Antibody recognition of a Companilactobacillus thioredoxin

Target thioredoxin: MMNVLKNLTTENFSQKNETGINLLSFSKDWCAQCYTQQPILEQAAEKYRERIHFYQINADDNVDLIKKYNVLSAPSLVVEKDGRAVYDVAGFLDQEQLESIIAYYL

Starting antibody Fv: VH: EVQLVESGGGLVQPGGSLRLSCAASGFTIYNLYIHWVRQAPGKGLEWVAVVKLSEGSTNYADSVKGRFTISADTSKNTAYLQMNSLRAEDTAVYYCSRMEGSSKLGLDYWGQGTLVTVSS VL: DIQMTQSPSSLSASVGDRVTITCRASQDIGIALAWYQQKPGKAPKLLIYSASYLQSGVPSRFSGSRSGTDFTLTISSLQPEDFATYYCQQTDFSRRRLTFGQGTKVEIK

Here is the predicted structure of the unmutated complex.
Amino acid sequence: MMNVLKNLTTENFSQKNETGINLLSFSKDWCAQCYTQQPILEQAAEKYRERIHFYQINADDNVDLIKKYNVLSAPSLVVEKDGRAVYDVAGFLDQEQLESIIAYYL
Amino acid sequence: EVQLVESGGGLVQPGGSLRLSCAASGFTIYNLYIHWVRQAPGKGLEWVAVVKLSEGSTNYADSVKGRFTISADTSKNTAYLQMNSLRAEDTAVYYCSRMEGSSKLGLDYWGQGTLVTVSS
Amino acid sequence: DIQMTQSPSSLSASVGDRVTITCRASQDIGIALAWYQQKPGKAPKLLIYSASYLQSGVPSRFSGSRSGTDFTLTISSLQPEDFATYYCQQTDFSRRRLTFGQGTKVEIK
């Protein structure tokens, strides 16, 4: 079984990849746009799994990570390069918008 | 290996009380949603209640609000449905089921159910 | 509250038939709809989540689609093990509630 988005939590945060490109997706339960976002993220994660590390973070369960990345709403995306946040955006991203962000940072 | 097992059903008079249990194995209930769904004999499915222990959040169907209380005990990995002021229309098989939350919308594992009969 | 109207309430079909079952939501629910199969004496089994995504282990003859507030479950070629009752279920994000349709019984013709 392929796990293309890895769950990132306060407990396992130290295991996060610190080189290359990471995409961190922040979501909440009971969030309609988060559920609509999920298939788009999964498709991108399959497409780019050899080049980008995709993580998903439940904002309801990981308050420390929300604070660390200054995430104010869900869904949100943070792009990391070599462990440093280089881009963030709040709100739903359609396929084209997500692909444009990925293309820019590859 | 994911399993949910309901217990505590039985025969009770109108106005009576019962407590149902939903014992989980193969996963930890703390960060997941546990739902109760009931099915009256020969009828369809009716959602009853939900709990997520890590948030302390609960919600109930209007038909049971004020009479039923959902809870959970992490040390026993078990959810509960306390049913008070029972009525004939509460007669049903009660299922517990699991929902993961943010990654998909669905009740992916179900117990086999426990029968509650409310009859005078 | 959001109401789900499922149709038909029952249908008769033969092995190999294409079967379609419809649920209509009383208001826009996006893709927040799931489909379940239930056989007599058994718990429901999740088939489709988020309107169109196939649950792991479910045969590919099952599919889901959405047009506005109309949702369809399709079985492309009915098999003997598919004679069962099917339910749709919506998630109400604002009220944090679930609602099931009344069910569709698929019987042998």

The site centred on the target's Trp30 and Cys31, flanked by a helix bearing Ala32, Tyr35 and Pro39 and by an acidic patch of Asp29, Asp60 and Asp61. All structures and binding effects were computed, not measured. Numbering is sequential along each chain, and residues not marked heavy-chain or light-chain belong to the target. Each variant was compared with its parent, the best design up to that point.

1. Changing heavy-chain tyrosine 33 to proline and serine 102 to asparagine appeared in the model to impair binding. The tyrosine had packed against and hydrogen-bonded to Asp29 and Trp30, while the serine had bonded to Ser27 and Asp29. The variant could not be placed reliably, leaving its contacts unknown.

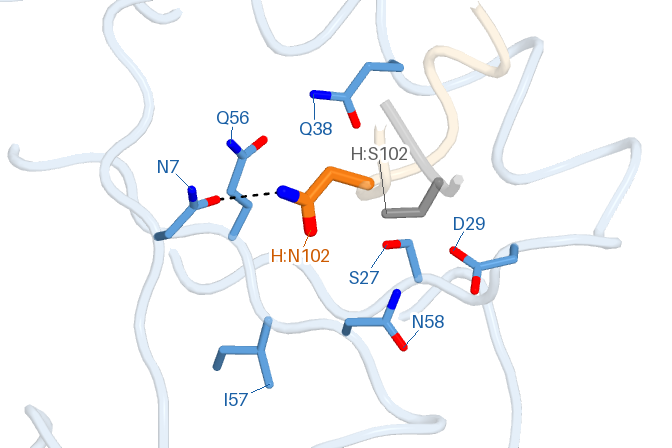
Heavy-chain serine 102 to asparagine near Ser27 and Asp29, with the old side chain gray, the new orange and target residues blue. Each close-up shows one of several predicted models, with close polar atoms joined by dashes; a bond that most other predictions lack is treated as absent in the text.

2. For heavy-chain asparagine 31 and tyrosine 33 to phenylalanine, with light-chain phenylalanine 93 to tyrosine, the predicted outcome was lower affinity. Light-chain Phe93 had lain against Trp30, Cys31, Ala32 and Tyr35, a largely nonpolar surface that may accommodate a hydroxyl poorly. No dependable pose emerged.

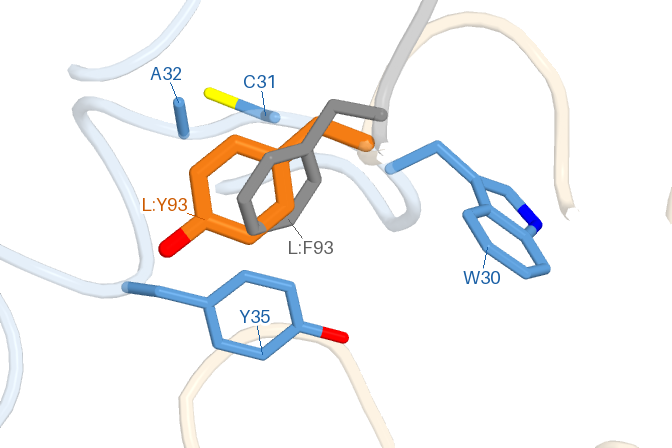
Light-chain phenylalanine 93 to tyrosine, overlaid on the parent's pose beside Trp30, Cys31, Ala32 and Tyr35.

3. Heavy-chain tyrosine 33 to glycine, with light-chain threonine 91 to serine and arginine 97 to tyrosine, was predicted to be worse. All three original residues had touched Trp30, the arginine only faintly. The pose was uncertain, but the first two changes plausibly stripped cover from the indole ring.

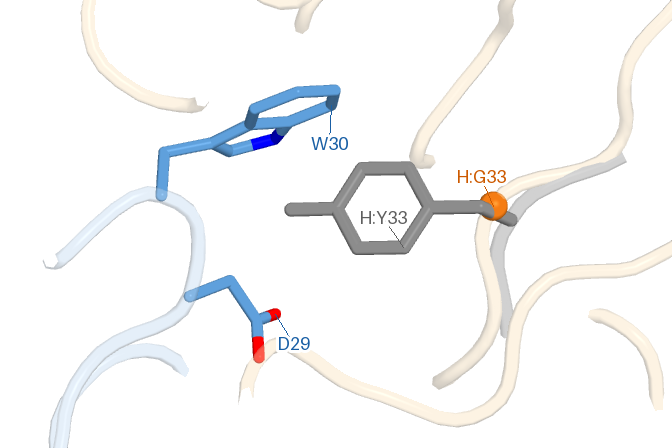
Heavy-chain tyrosine 33 to glycine, overlaid on the parent's pose beside Asp29 and Trp30.

4. Heavy-chain lysine 52 to glutamine and light-chain phenylalanine 93 to tyrosine together weakened modelled binding. The lysine had formed salt bridges with Asp29 and Asp61, which neutral glutamine cannot make. Without a credible pose, the two effects could not be separated.

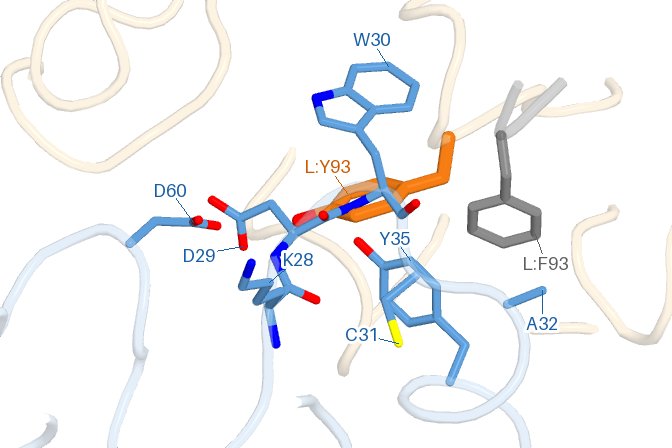
Light-chain phenylalanine 93 to tyrosine, overlaid on the parent's pose near Trp30, Ala32 and Tyr35.

5. With heavy-chain glycine 101 to histidine, and light-chain tyrosine 53 to histidine and arginine 96 to isoleucine, the prediction was a loss of affinity. These residues had supplied, respectively, a backbone hydrogen bond to Tyr35 and packing against Pro39 and Trp30. What replaced those contacts remained unresolved.

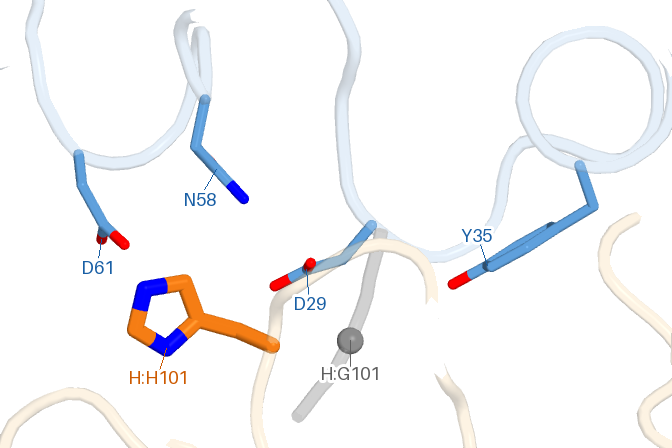
Heavy-chain glycine 101 to histidine near Asp29 and Tyr35.

6. Heavy-chain serine 54 to lysine, glycine 101 to proline and lysine 104 to arginine made a better binder in the prediction. The arginine formed a salt bridge with Glu42, where lysine had only grazed Tyr35. The new lysine packed against Asp61 and bonded to its backbone, and light-chain Ile31 met Thr36. These gains may have outweighed the glycine's lost bond to Tyr35. This variant became the parent.

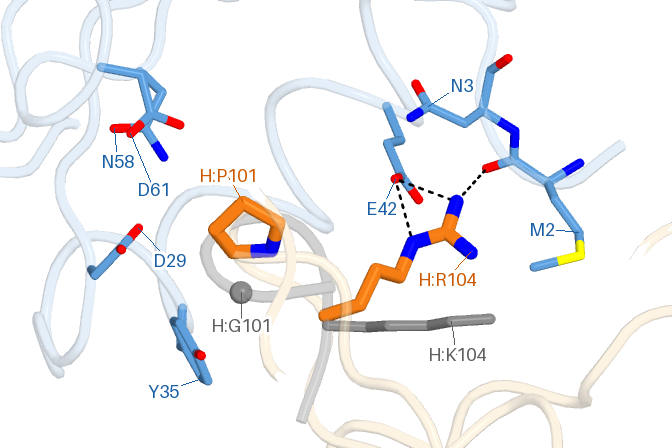
Heavy-chain lysine 104 to arginine and glycine 101 to proline, with Asp29, Tyr35, Glu42 and Asn58.

7. Light-chain phenylalanine 93 to leucine and arginine 96 to methionine severely impaired modelled binding. Both original side chains had rested on Trp30. No trustworthy pose was found, but the loss suggested that hydrophobicity alone could not replace their flat aromatic and guanidinium groups.

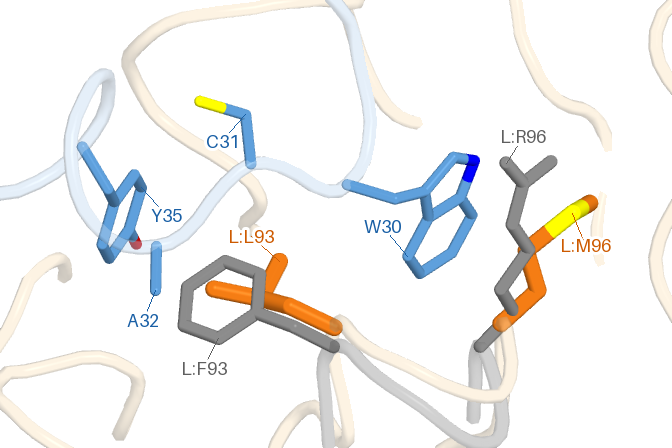
Light-chain phenylalanine 93 to leucine and arginine 96 to methionine beside Trp30 and Tyr35.

8. For heavy-chain lysine 54 back to serine and leucine 105 to lysine, with light-chain threonine 91 to isoleucine, the predicted outcome was higher affinity. The larger, nonpolar isoleucine reached Tyr35 as well as Trp30, and the serine again bonded to Asp61. The pose shifted: heavy-chain residue 105 left Tyr35 for Met1, while heavy-chain Arg104 settled against Tyr35 and Gln38. Fuller aromatic packing possibly helped, and all three changes were kept.

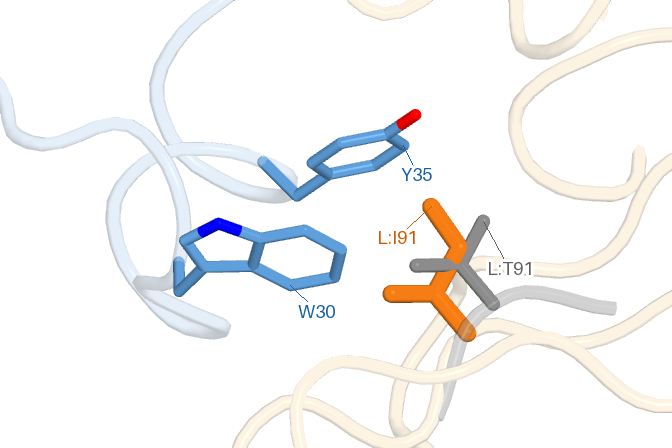
Light-chain threonine 91 to isoleucine beside Trp30 and Tyr35.

9. Heavy-chain asparagine 31 to tyrosine and glutamate 55 to valine were together predicted to be better. The glutamate had sat close to Asp29, Asp60 and Asp61, so its removal probably relieved charge repulsion. Valine packed against Asp60, and tyrosine against Asp61, which asparagine had scarcely reached. Both changes were carried forward.

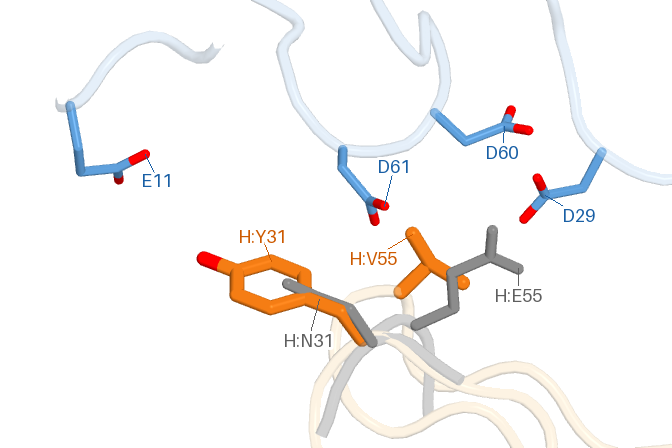
Heavy-chain glutamate 55 to valine and asparagine 31 to tyrosine, with Asp29, Asp60 and Asp61.

10. Heavy-chain tyrosine 31 to arginine, with light-chain isoleucine 31 to threonine and phenylalanine 93 to tyrosine, greatly reduced modelled binding. The arginine gained a salt bridge with Glu11, but the threonine surrendered packing along Tyr35, Thr36 and Pro39, and the new tyrosine lost Tyr35. The added charge pair apparently could not offset a loosened hold on the helix.

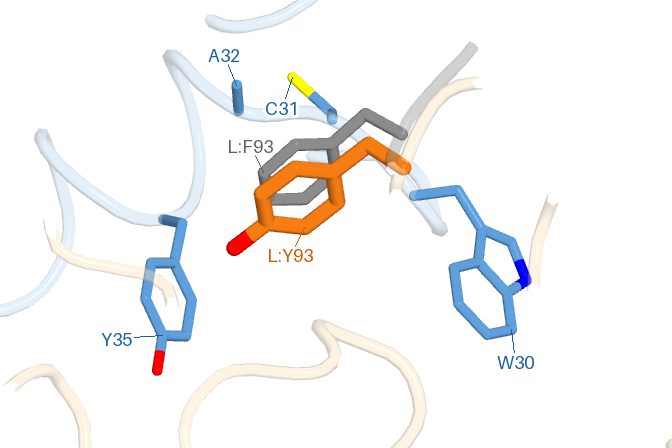
Light-chain phenylalanine 93 to tyrosine beside Trp30, Cys31, Ala32 and Tyr35.

11. With heavy-chain tyrosine 31 to phenylalanine and tyrosine 33 to arginine, plus light-chain serine 50 to glutamate, predicted affinity fell steeply. The tyrosines had covered Asp61, Asp29 and Trp30, and the serine had skimmed Tyr35. Charges beside the aromatic residues may have been costly, although the pose was too uncertain to tell.

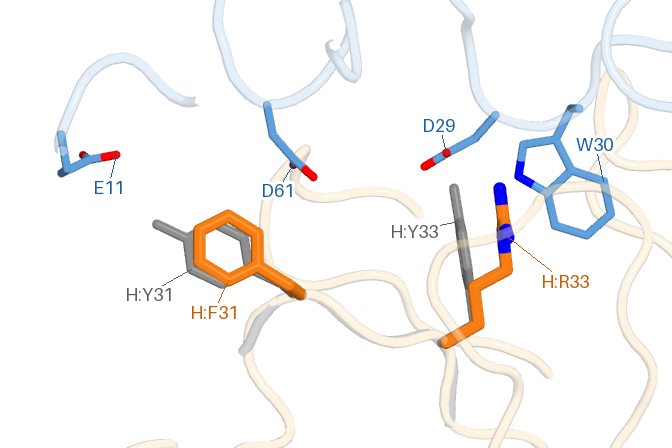
Heavy-chain tyrosine 33 to arginine and tyrosine 31 to phenylalanine, overlaid on the parent's pose near Asp29, Trp30 and Asp61.

12. Heavy-chain tyrosine 31 to lysine and light-chain phenylalanine 93 to aspartate were predicted to be much worse. Rings that had packed against Asp61 and the Trp30 region were removed, and no reliable pose remained. A carboxylate would be expensive to bury against that nonpolar region.

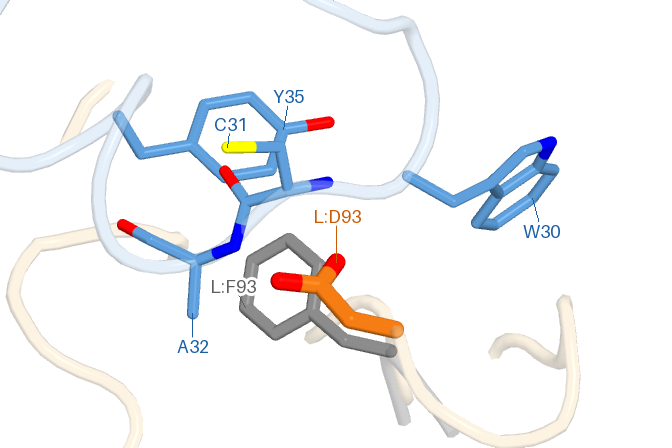
Light-chain phenylalanine 93 to aspartate beside Trp30, Cys31, Ala32 and Tyr35.

13. Heavy-chain serine 102 to threonine and light-chain leucine 98 to phenylalanine strongly impaired binding in the model. Both had been marginal contacts. Threonine packed against Gln56, but phenylalanine made no steady contact, heavy-chain Met99 and light-chain Ile91 lost Trp30, and heavy-chain Arg104 lost Gln38. The added bulk may have displaced neighbouring residues.

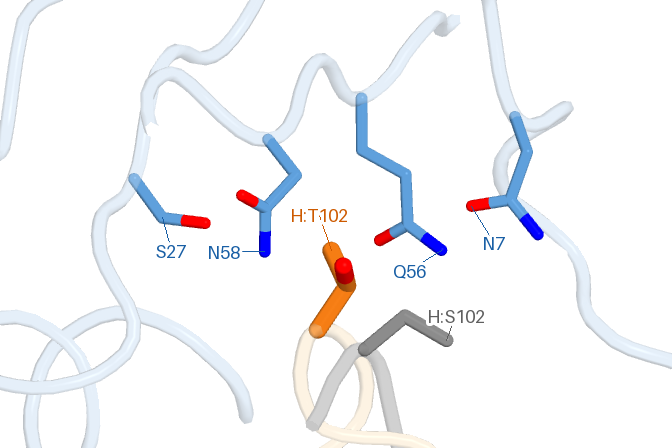
Heavy-chain serine 102 to threonine near Asn7, Ser27, Gln56 and Asn58.

14. For heavy-chain serine 54 to aspartate and proline 101 to tyrosine, with light-chain serine 50 to proline, the prediction was a large loss of affinity. Aspartate put negative charge where serine had bonded to Asp61, and tyrosine added bulk where proline had met Asp29. Repulsion or crowding was plausible, but the variant could not be positioned with confidence.

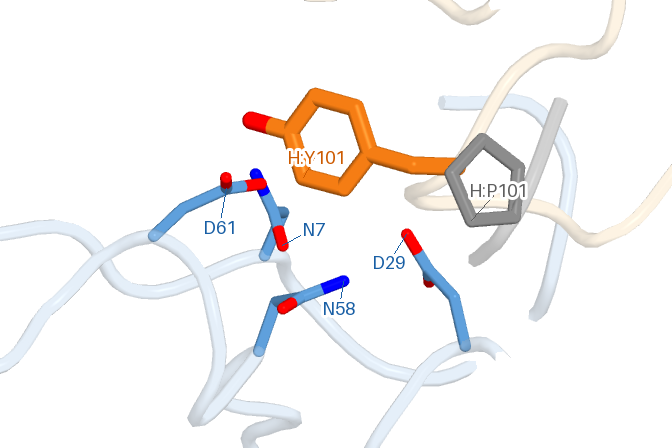
Heavy-chain proline 101 to tyrosine near Asp29, Asn58 and Asp61.

15. Heavy-chain tyrosine 33 to lysine and valine 55 to methionine made a far worse binder in the prediction. Methionine still packed against Asp60. Lysine lay against Asp29 and Trp30 but gained no salt bridge in exchange for the tyrosine's hydrogen bonds, perhaps leaving its charge unsatisfied. Heavy-chain Met99 and Pro101 also lost their packing.

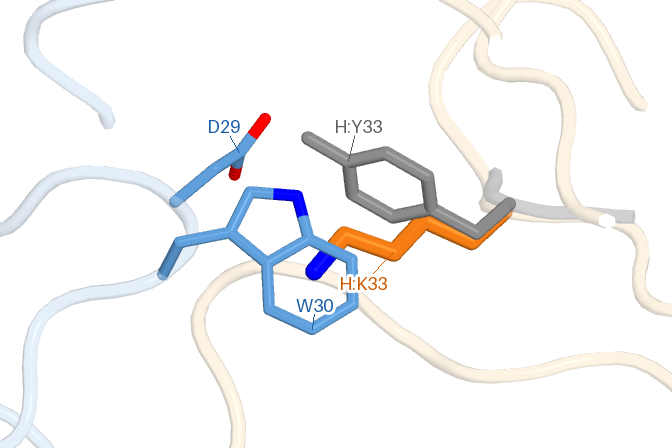
Heavy-chain tyrosine 33 to lysine beside Asp29 and Trp30.

16. Heavy-chain serine 54 to asparagine, with light-chain tyrosine 53 to aspartate and phenylalanine 93 to tyrosine, sharply weakened modelled binding. Asparagine preserved the bond to Asp61, but aspartate abandoned Pro39, and light-chain residues 91 and 93 both lost Tyr35. A new hydrogen bond from light-chain Ser50 to Tyr35 seemingly did not compensate.

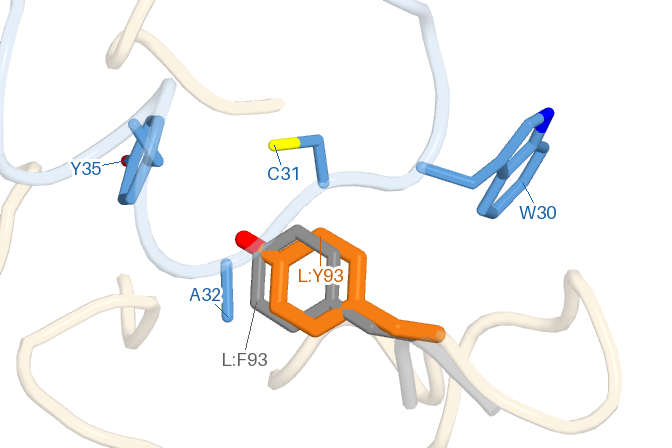
Light-chain phenylalanine 93 to tyrosine, with Trp30, Cys31, Ala32 and Tyr35.

17. For heavy-chain tyrosine 33 and methionine 99, both changed to leucine, the predicted outcome was a gain of affinity. Heavy-chain Leu33 retained packing against Trp30 without the tyrosine's hydrogen bonds, and heavy-chain Lys52 now packed against Asp29. Heavy-chain residue 99 gave up Trp30 and only brushed Tyr35. A better steric fit was possible, though the contacts did not fully explain the gain. Both changes were retained.

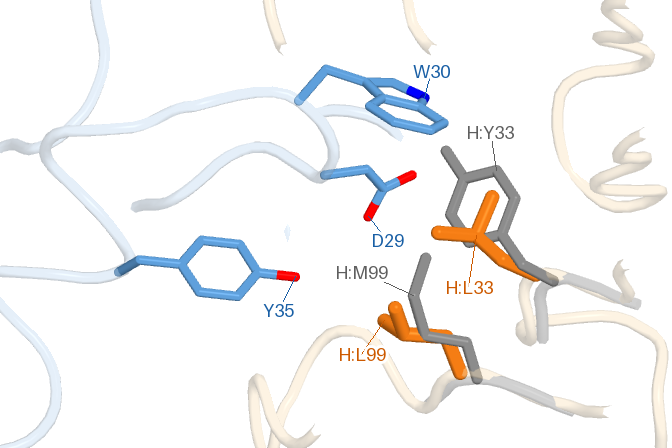
Heavy-chain tyrosine 33 and methionine 99 to leucine, with Asp29, Trp30 and Tyr35.

Variant 17 was the best overall, with a confidently modelled interface and far better predicted binding than the start. It had acquired heavy-chain Tyr31, Leu33, Val55, Leu99, Pro101, Arg104 and Lys105, and light-chain Ile91.

Final antibody Fv: VH: EVQLVESGGGLVQPGGSLRLSCAASGFTIYYLLIHWVRQAPGKGLEWVAVVKLSVGSTNYADSVKGRFTISADTSKNTAYLQMNSLRAEDTAVYYCSRLEPSSRKGLDYWGQGTLVTVSS VL: DIQMTQSPSSLSASVGDRVTITCRASQDIGIALAWYQQKPGKAPKLLIYSASYLQSGVPSRFSGSRSGTDFTLTISSLQPEDFATYYCQQIDFSRRRLTFGQGTKVEIK

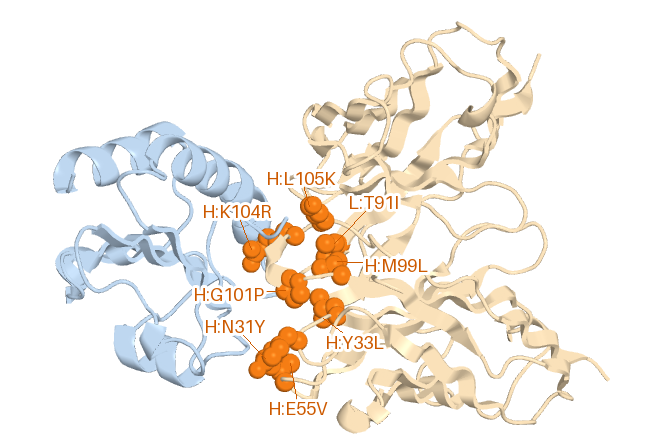
The final complex, with the target pale blue, the binder pale orange and side chains differing from the start as orange spheres.

Because changes always came in groups, individual preferences remained inferences. The predictions favored close packing around Trp30 and Tyr35, supplied by heavy-chain Leu33 and light-chain Ile91, Phe93 and Arg96. Every variant that replaced light-chain Phe93 fared worse. Along the helix, they favored nonpolar or aromatic side chains at light-chain positions 31 and 53, and the long heavy-chain Arg104, which finally packed against Cys34 and Tyr35 and hydrogen-bonded to Ser27 and Gln38.

At the acidic patch, they favored a positive charge at heavy-chain position 52, a neutral hydrogen-bond donor such as serine at 54, and uncharged packing from heavy-chain Tyr31, Val55 and Pro101. They disfavored carboxylates facing that patch, charge at heavy-chain position 33, added bulk at heavy-chain position 102 or light-chain position 98, and polar contacts gained at the expense of packing against Trp30 and the helix.